# Side-chain preferences of a minibinder against a histidine triad protein

The starting design is a 94-residue minibinder that rests its first and third helices against a histidine triad (HIT) protein from Xanthomonadaceae.

Target sequence: MSETDDTIFGRIIRRELPADIVYEDDELIAFRDIAPQAPVHVLFVPKVRVPTLDDLTPEQAPIIGRLALAAANYAREQGFARDGYRIVMNCNDNGGQTVFQIHLHLLAGAPLGGFGEGR

Starting design: FSASDREEMGYLIKFAQRAVRRALEENPQLDPEAPLPEEAERAAEQMEAALERADWDASFRLYASVLARNPGINRAAFSQRLFRVYRRVLERNQ

The two are predicted to dock like this:
């Protein structure tokens, strides 16, 4: 949405770069990760520009719930909600964030490893 | 090319590689080296020119047009062709 969002995700939203889009509404877009870490790896990205979770304001907080709900709905629609999935948001370098627009990872389709395995 | 432009070309290269792999997973009979429709070949050339001038919007429109006008296109071959375009643009503009 924002013209100042020069991240890869901003360009996908503006249709300047292609993506395997699986969901979109007026508040967010979801597309498959190009380097998936699980059989299902989908990114849920809000259209409001927020670089990191640490930049999120109270007024913006509801968008986090919308991302999570969109991921849960996707899992239900695709049929793997009962088997289970994980959602992850990373913040800054030690959290593993590499694109500086907040986004929620949905991982599923196989047993997932533990948390905090330094790599 | 700026650092941002190079990052975006890197994304396109990975996207194309993934697209080839996904197409072959869905239909292992596809040949990624098969001939493409003339329209798709012309579009790939025009996309290369657009990317050389960092015209991301023009490049995307050409890409989307090929898919819309050729719904049965060999996705492995088209993605492989685009992979080569993206690699070439990045190499020339490092």
């Amino acid at each position: 949405m924002s013209e100042t969002d020069d991240t890869i995700f901003g360009r996908i939203i503006r249709r300047e770069l292609p993506a395997d889009i699986v969901y979109e509404d007026d508040e967010l877009i979801a597309f498959r990760d190009i380097a998936p870490q699980a059989p299902v790896h989908v990114l849920f990205v809000p259209k409001v520009r927020v670089p990191t979770l640490d930049d999120l304001t109270p007024e913006q907080a509801p968008i986090i719930g919308r991302l999570a709900l969109a991921a849960a709905n996707y899992a239900r629609e695709q049929g793997f909600a009962r088997d289970g999935y994980r959602i992850v948001m990373n913040c800054n370098d030690n959290g593993g964030q590499t694109v500086f627009q907040i986004h929620l990872h949905l991982l599923a389709g196989a047993p997932l490893g533990g948390f905090g395995e330094g790599r | 090319f700026s650092a941002s432009d190079r990052e975006e070309m890197g994304y396109l290269i990975k996207f194309a590689q993934r697209a080839v792999r996904r197409a072959l997973e869905e239909n292992p009979q596809l040949d990624p080296e098969a001939p493409l429709p003339e329209e798709a070949e012309r579009a790939a050339e025009q996309m290369e020119a657009a990317l050389e001038r960092a015209d991301w919007d023009a490049s995307f429109r050409l890409y989307a047009s090929v898919l819309a006008r050729n719904p049965g296109i060999n996705r492995a071959a088209f993605s492989q062709r685009l992979f080569r375009v993206y690699r070439r643009v990045l190499e020339r503009n490092q």

Binder helix 1 lays Y11, L12 and F15 across a largely nonpolar patch formed by target I8, I12, L17, P18, A19 and I34. On either side, binder E8 and R22 form salt bridges with target R11 and D20, respectively. From helix 3, binder W56 meets target R11, F60 covers the target loop from R15 to P18, and Y63 touches target P18.

All structures and outcomes described here are computed predictions, unverified by experiment.

## 1. R18E

The predicted verdict on R18E is a greatly impaired binder. Binder R18, in helix 1, lies against target P36, whereas the mutant cannot be placed reliably on the target. Glutamate shortens the side chain and reverses its charge, and either change could be responsible. The starting design remains the running best.

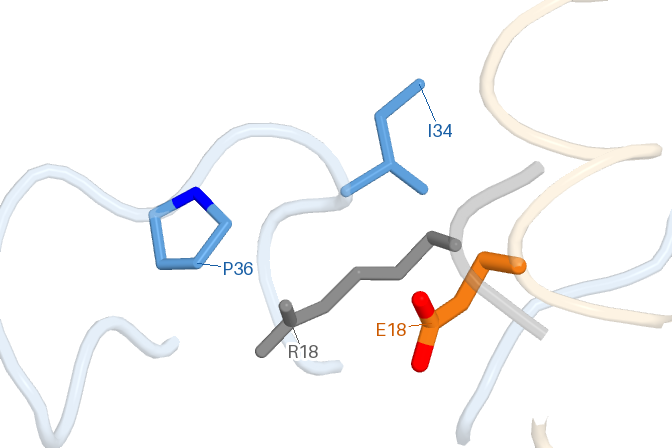
Binder R18E beside target I34 and P36, with the old side chain in gray, the new one in orange and target residues in blue. The close-ups each come from a single predicted structure, whose polar contacts are dashed; the discussion ignores those that don't recur across predictions.

## 2. F60I

Predicted engagement of the target wanes sharply with F60I, which is not kept. Binder F60 spans target R15, E16, L17 and P18, but with isoleucine no dependable binding mode emerges. A side chain that branches close to the backbone may fit this loop poorly.

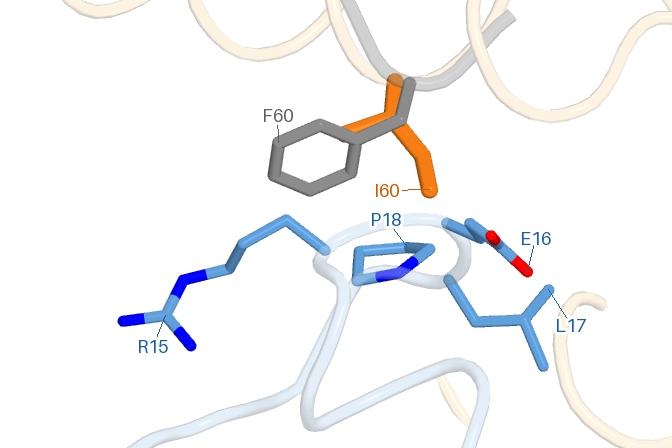
Binder F60I beside target R15, E16, L17 and P18.

## 3. F15M

The F15M mutant is expected to bind far less tightly than the running best and is set aside. The ring of binder F15 sits against target P18, A19 and I34, while the mutant's placement is uncertain. Methionine is also nonpolar, so the site probably depends on the shape or rigidity of the ring.

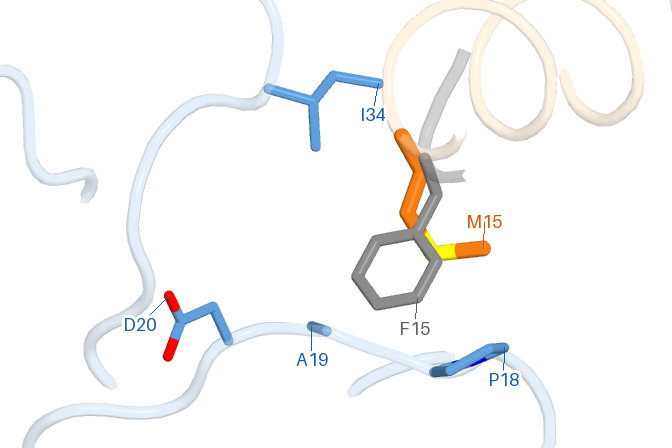
Binder F15M with target P18, A19, D20 and I34.

## 4. L12F and F15S

Relative to the running best, L12F with F15S is predicted to strongly disfavor complex formation, and neither is kept. Binder L12 and F15 normally share target P18 and extend to L17, A19 and I34. The mutant has no well-defined complex. Serine removes nonpolar surface and phenylalanine may crowd position 12, but this pair cannot separate those effects.

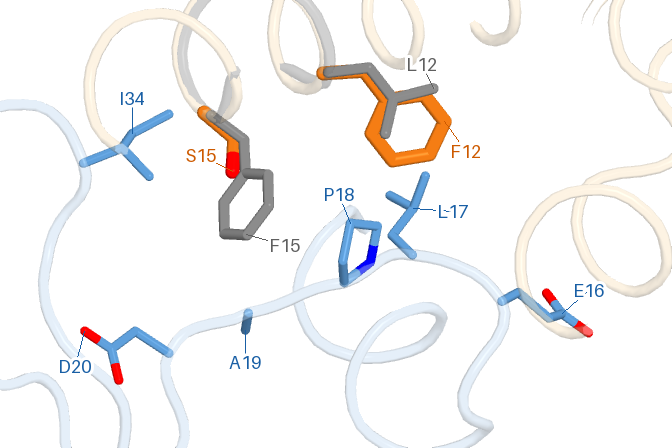
Binder L12F and F15S, laid onto the earlier design's pose, with target E16 to D20 and I34.

## 5. R22Y and F60W

For R22Y with F60W, the computed verdict is a much poorer binder, and both are dropped. No trustworthy arrangement is found for the mutant. Tyrosine cannot reproduce the salt bridge from binder R22 to target D20, and tryptophan may be too bulky for the target loop at R15 to P18. Either or both could explain the loss.

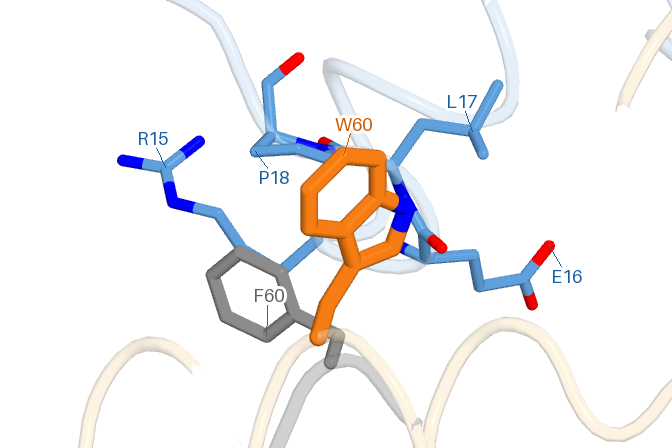
Binder F60W, superposed on the earlier design's pose, with target R15 to P18.

## 6. L30Q

Modelled engagement falls steeply with L30Q, so leucine stays. Binder L30 lies in a loop and has no persistent contact with the target, yet the mutant no longer settles into a clear position. The contacts do not explain this, although an effect on the binder's own fold is possible.

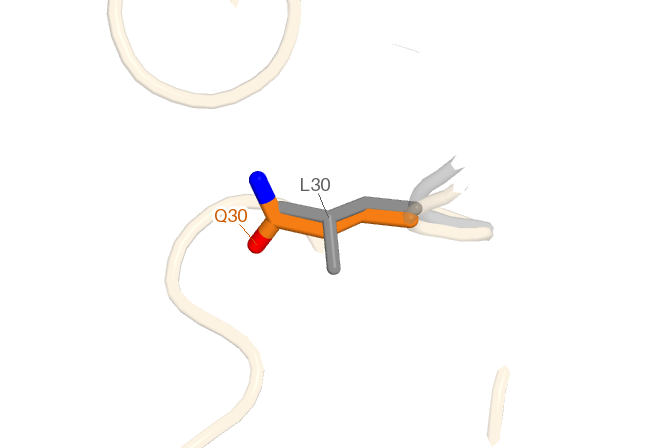
Binder L30Q, laid onto the earlier design's pose, with no target residue near enough to draw.

## 7. E8F

The E8F mutant is predicted to bind far more tightly and becomes the running best. Binder E8, in helix 1, touches target I8 and pairs with target R11. Phenylalanine gives up the salt bridge but still contacts both residues, and it also reaches target D6 and L17. Binder W56 gains contact with target L17 as well. Covering nonpolar surface here appears to be worth more than the charge pair.

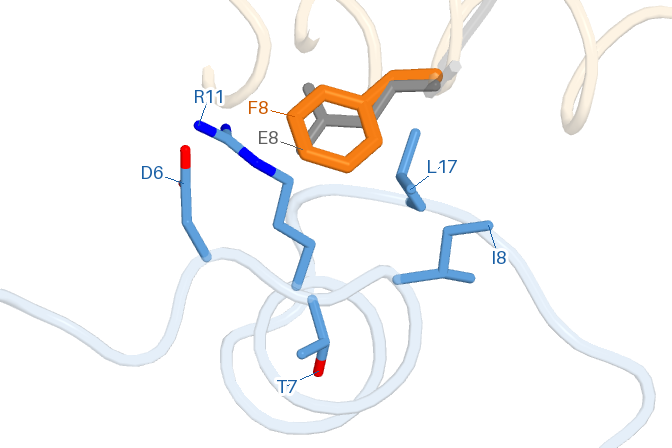
Binder E8F with target D6, T7, I8, R11 and L17.

## 8. L12Q

Relative to the running best, L12Q is predicted to disfavor complex formation heavily and is not retained. Binder L12 rests against target L17 and P18, whereas the glutamine mutant lacks a reliable placement. The two side chains are similar in size, suggesting that a polar amide is costly to bury on this patch.

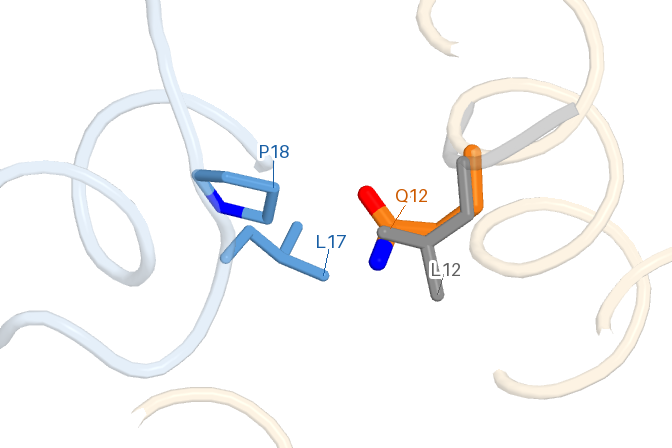
Binder L12Q, superposed on the earlier design's pose, with target L17 and P18.

## 9. D57N

The predicted verdict on D57N is a roughly equivalent binder, and the running best stands. Binder D57, in helix 3, lies near the similarly charged target E16. Asparagine removes that charge and only grazes target R14, R15 and E16. Any repulsion relieved at this edge seems too small to matter.

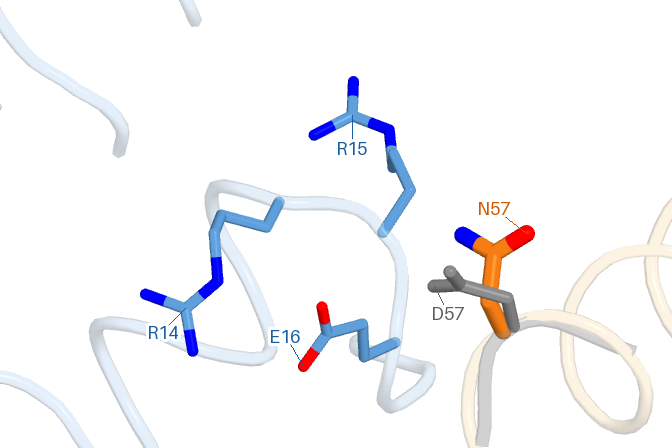
Binder D57N near target R14, R15 and E16.

## 10. F8H and R18K

With F8H and R18K together, computed engagement weakens greatly, and neither is carried forward. Binder H8 keeps contact with target R11 and L17 and hydrogen bonds to R11, but loses target D6 and I8. Binder K18 meets target I34 instead of P36. Elsewhere, binder S4 gains hydrogen bonds to target R11, and binder W56 leaves target L17. The new polar contacts apparently fail to offset the losses, though neither mutation can be blamed alone.

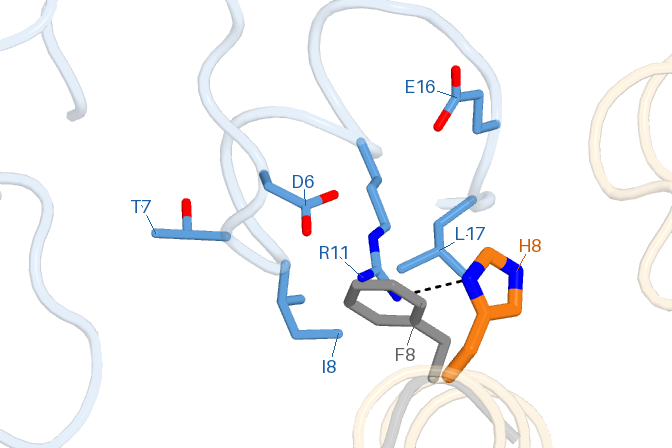
Binder F8H with target D6, T7, I8, R11, E16 and L17.

## 11. F8I

The F8I mutant is expected to bind more tightly than the running best and replaces it. Isoleucine retains the phenylalanine's contacts with target R11 and L17 but not those with target D6 and I8. Binder E7 also loses target I8, and binder W56 loses target L17. These reduced contacts do not explain the gain, although a compact nonpolar side chain may simply fit more comfortably.

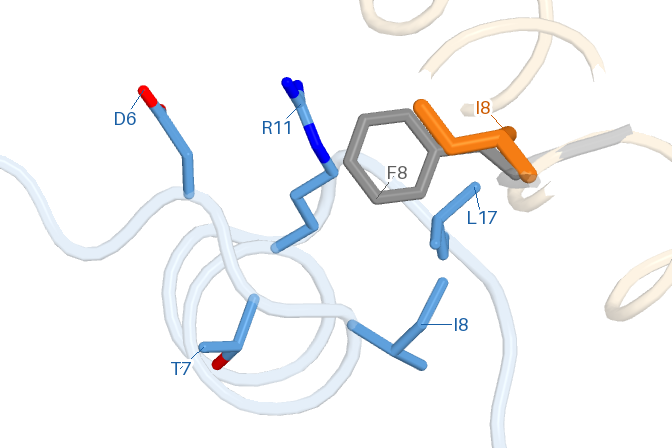
Binder F8I with target D6, T7, I8, R11 and L17.

## 12. K14M and D57N

Relative to the running best, K14M with D57N seems to leave predicted complex formation about the same, and neither is adopted. Methionine at binder position 14 touches target I34 just as lysine does, suggesting that this contact needs no charge. Binder position 57 trades a glancing contact with target E16 for equally faint ones with R14 and R15.

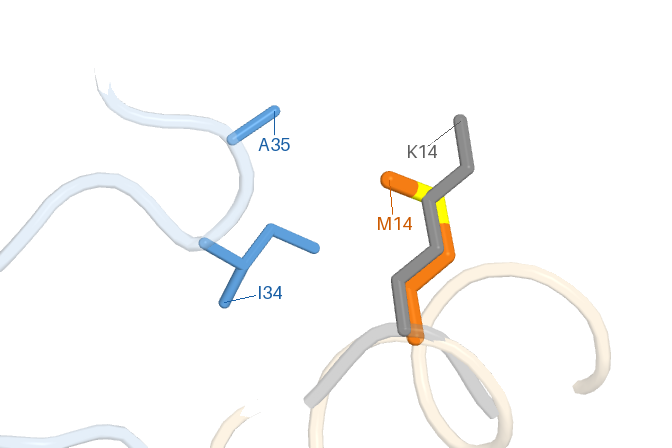
Binder K14M beside target I34 and A35.

## 13. Y11D and L12D

For Y11D with L12D, the modelled verdict is a severely impaired binder, and both are discarded. Binder Y11 lies across target I8, I12, L17 and I34 and hydrogen bonds to the backbone of target P18, while binder L12 covers target L17 and P18. The mutant yields no credible complex. Short, charged side chains probably suit this nonpolar center badly, but their separate effects are unknown.

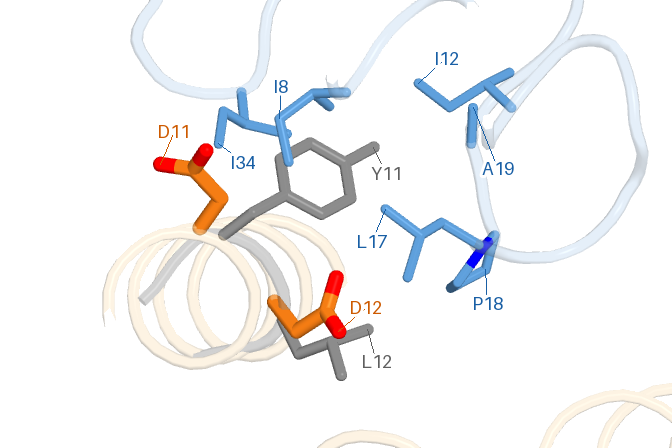
Binder Y11D and L12D, laid onto the earlier design's pose, with target I8, I12, L17, P18, A19 and I34.

## 14. D57K and F60N

Predicted engagement intensifies with D57K and F60N, and both join the running best. Binder N60 preserves the phenylalanine's contacts with target R15 to P18 and adds hydrogen bonds to the backbone of target R15 and L17. A small amide is well suited to backbone groups left exposed by a loop. Binder K57 only brushes target R14, R15 and E16, though its charge may complement E16. The hydrogen bonds are a plausible source of the gain, but neither mutation is tested alone.

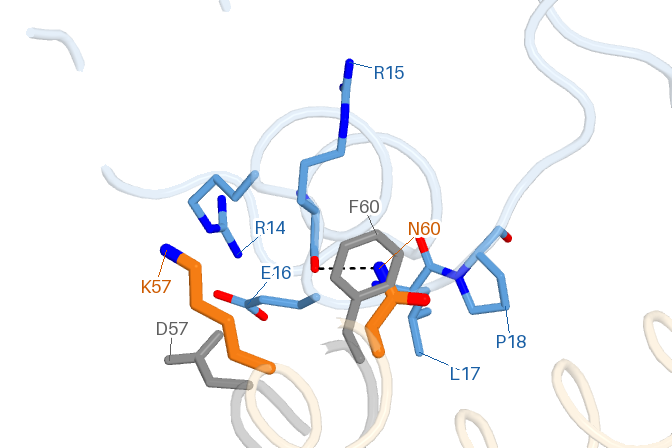
Binder D57K and F60N with target R14 to P18.

## 15. L12F

The L12F mutant is computed to bind less tightly than the running best, so leucine is retained. Phenylalanine meets the same target residues, L17 and P18, and binder Y11 gains a contact with target P18. The contacts alone do not account for the decline, but the larger ring may fit the space less well.

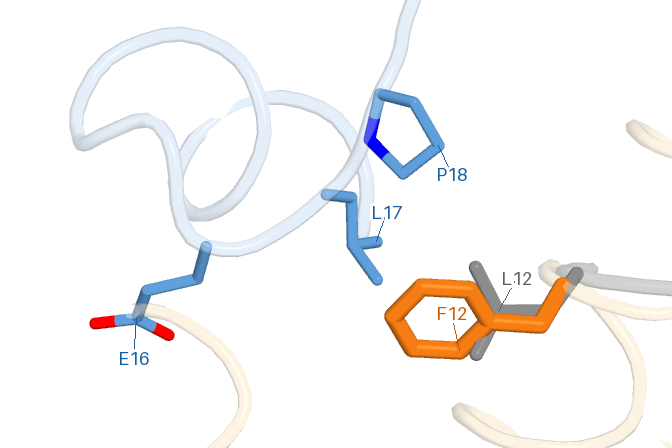
Binder L12F beside target E16, L17 and P18.

## 16. S4W

Relative to the running best, S4W is predicted to leave complex formation essentially unaffected and is not kept. Binder S4, early in helix 1, just reaches target R11, whereas tryptophan spreads over target E3, D6, T7, I8 and R11. Extra coverage of this mostly polar edge seems to bring little benefit.

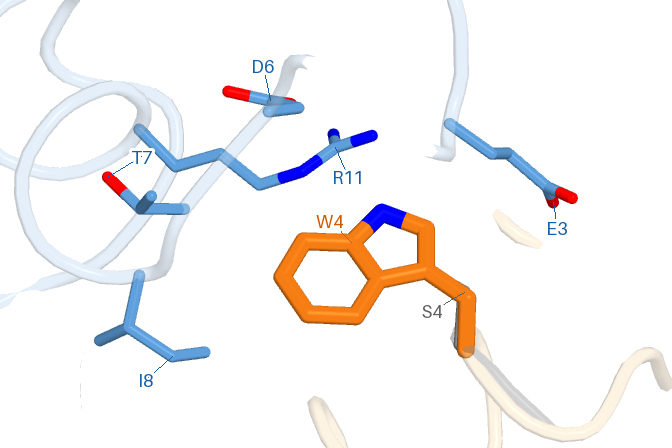
Binder S4W with target E3, D6, T7, I8 and R11.

## The final design and what the target favors

The best design overall is mutant 14, which differs from the start by E8I, D57K and F60N. It is predicted to bind far better than the start, with a confidently modelled interface.

Final design: FSASDREIMGYLIKFAQRAVRRALEENPQLDPEAPLPEEAERAAEQMEAALERADWKASNRLYASVLARNPGINRAAFSQRLFRVYRRVLERNQ

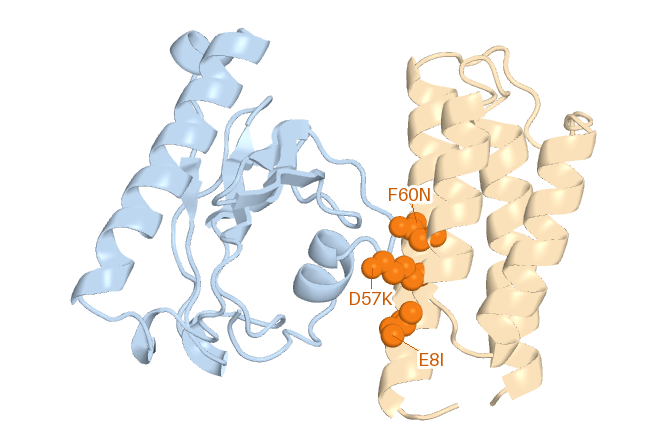
The whole final complex, with the target in pale blue, the binder in pale orange and side chains that differ from the start as orange spheres.

The predictions favor a nonpolar face on binder helix 1 over target L17, P18 and I34. Binder position 8 does best with isoleucine, followed by phenylalanine, while position 12 prefers leucine and position 15 phenylalanine. Binder Y11 supplies both nonpolar contact and a hydrogen bond to the target backbone. Further along, the favored designs keep binder R18 against target P36 and binder R22 paired with target D20, although Y11 and R22 are never changed alone.

On helix 3, the predictions favor binder N60, hydrogen bonded to the backbone of target R15 and L17, in combination with K57. Binder W56 and Y63 flank this contact at target E16 and P18. Binder positions 4 and 14 appear tolerant of the mutations tried.

The predictions argue against polar or bulkier residues at binder position 12, loss of the ring at 15, glutamate at 18, isoleucine at 60 and glutamine at the loop position 30. Overall, they favor well-fitted nonpolar side chains at the center and polar groups matched to the target's loop backbone over added bulk alone.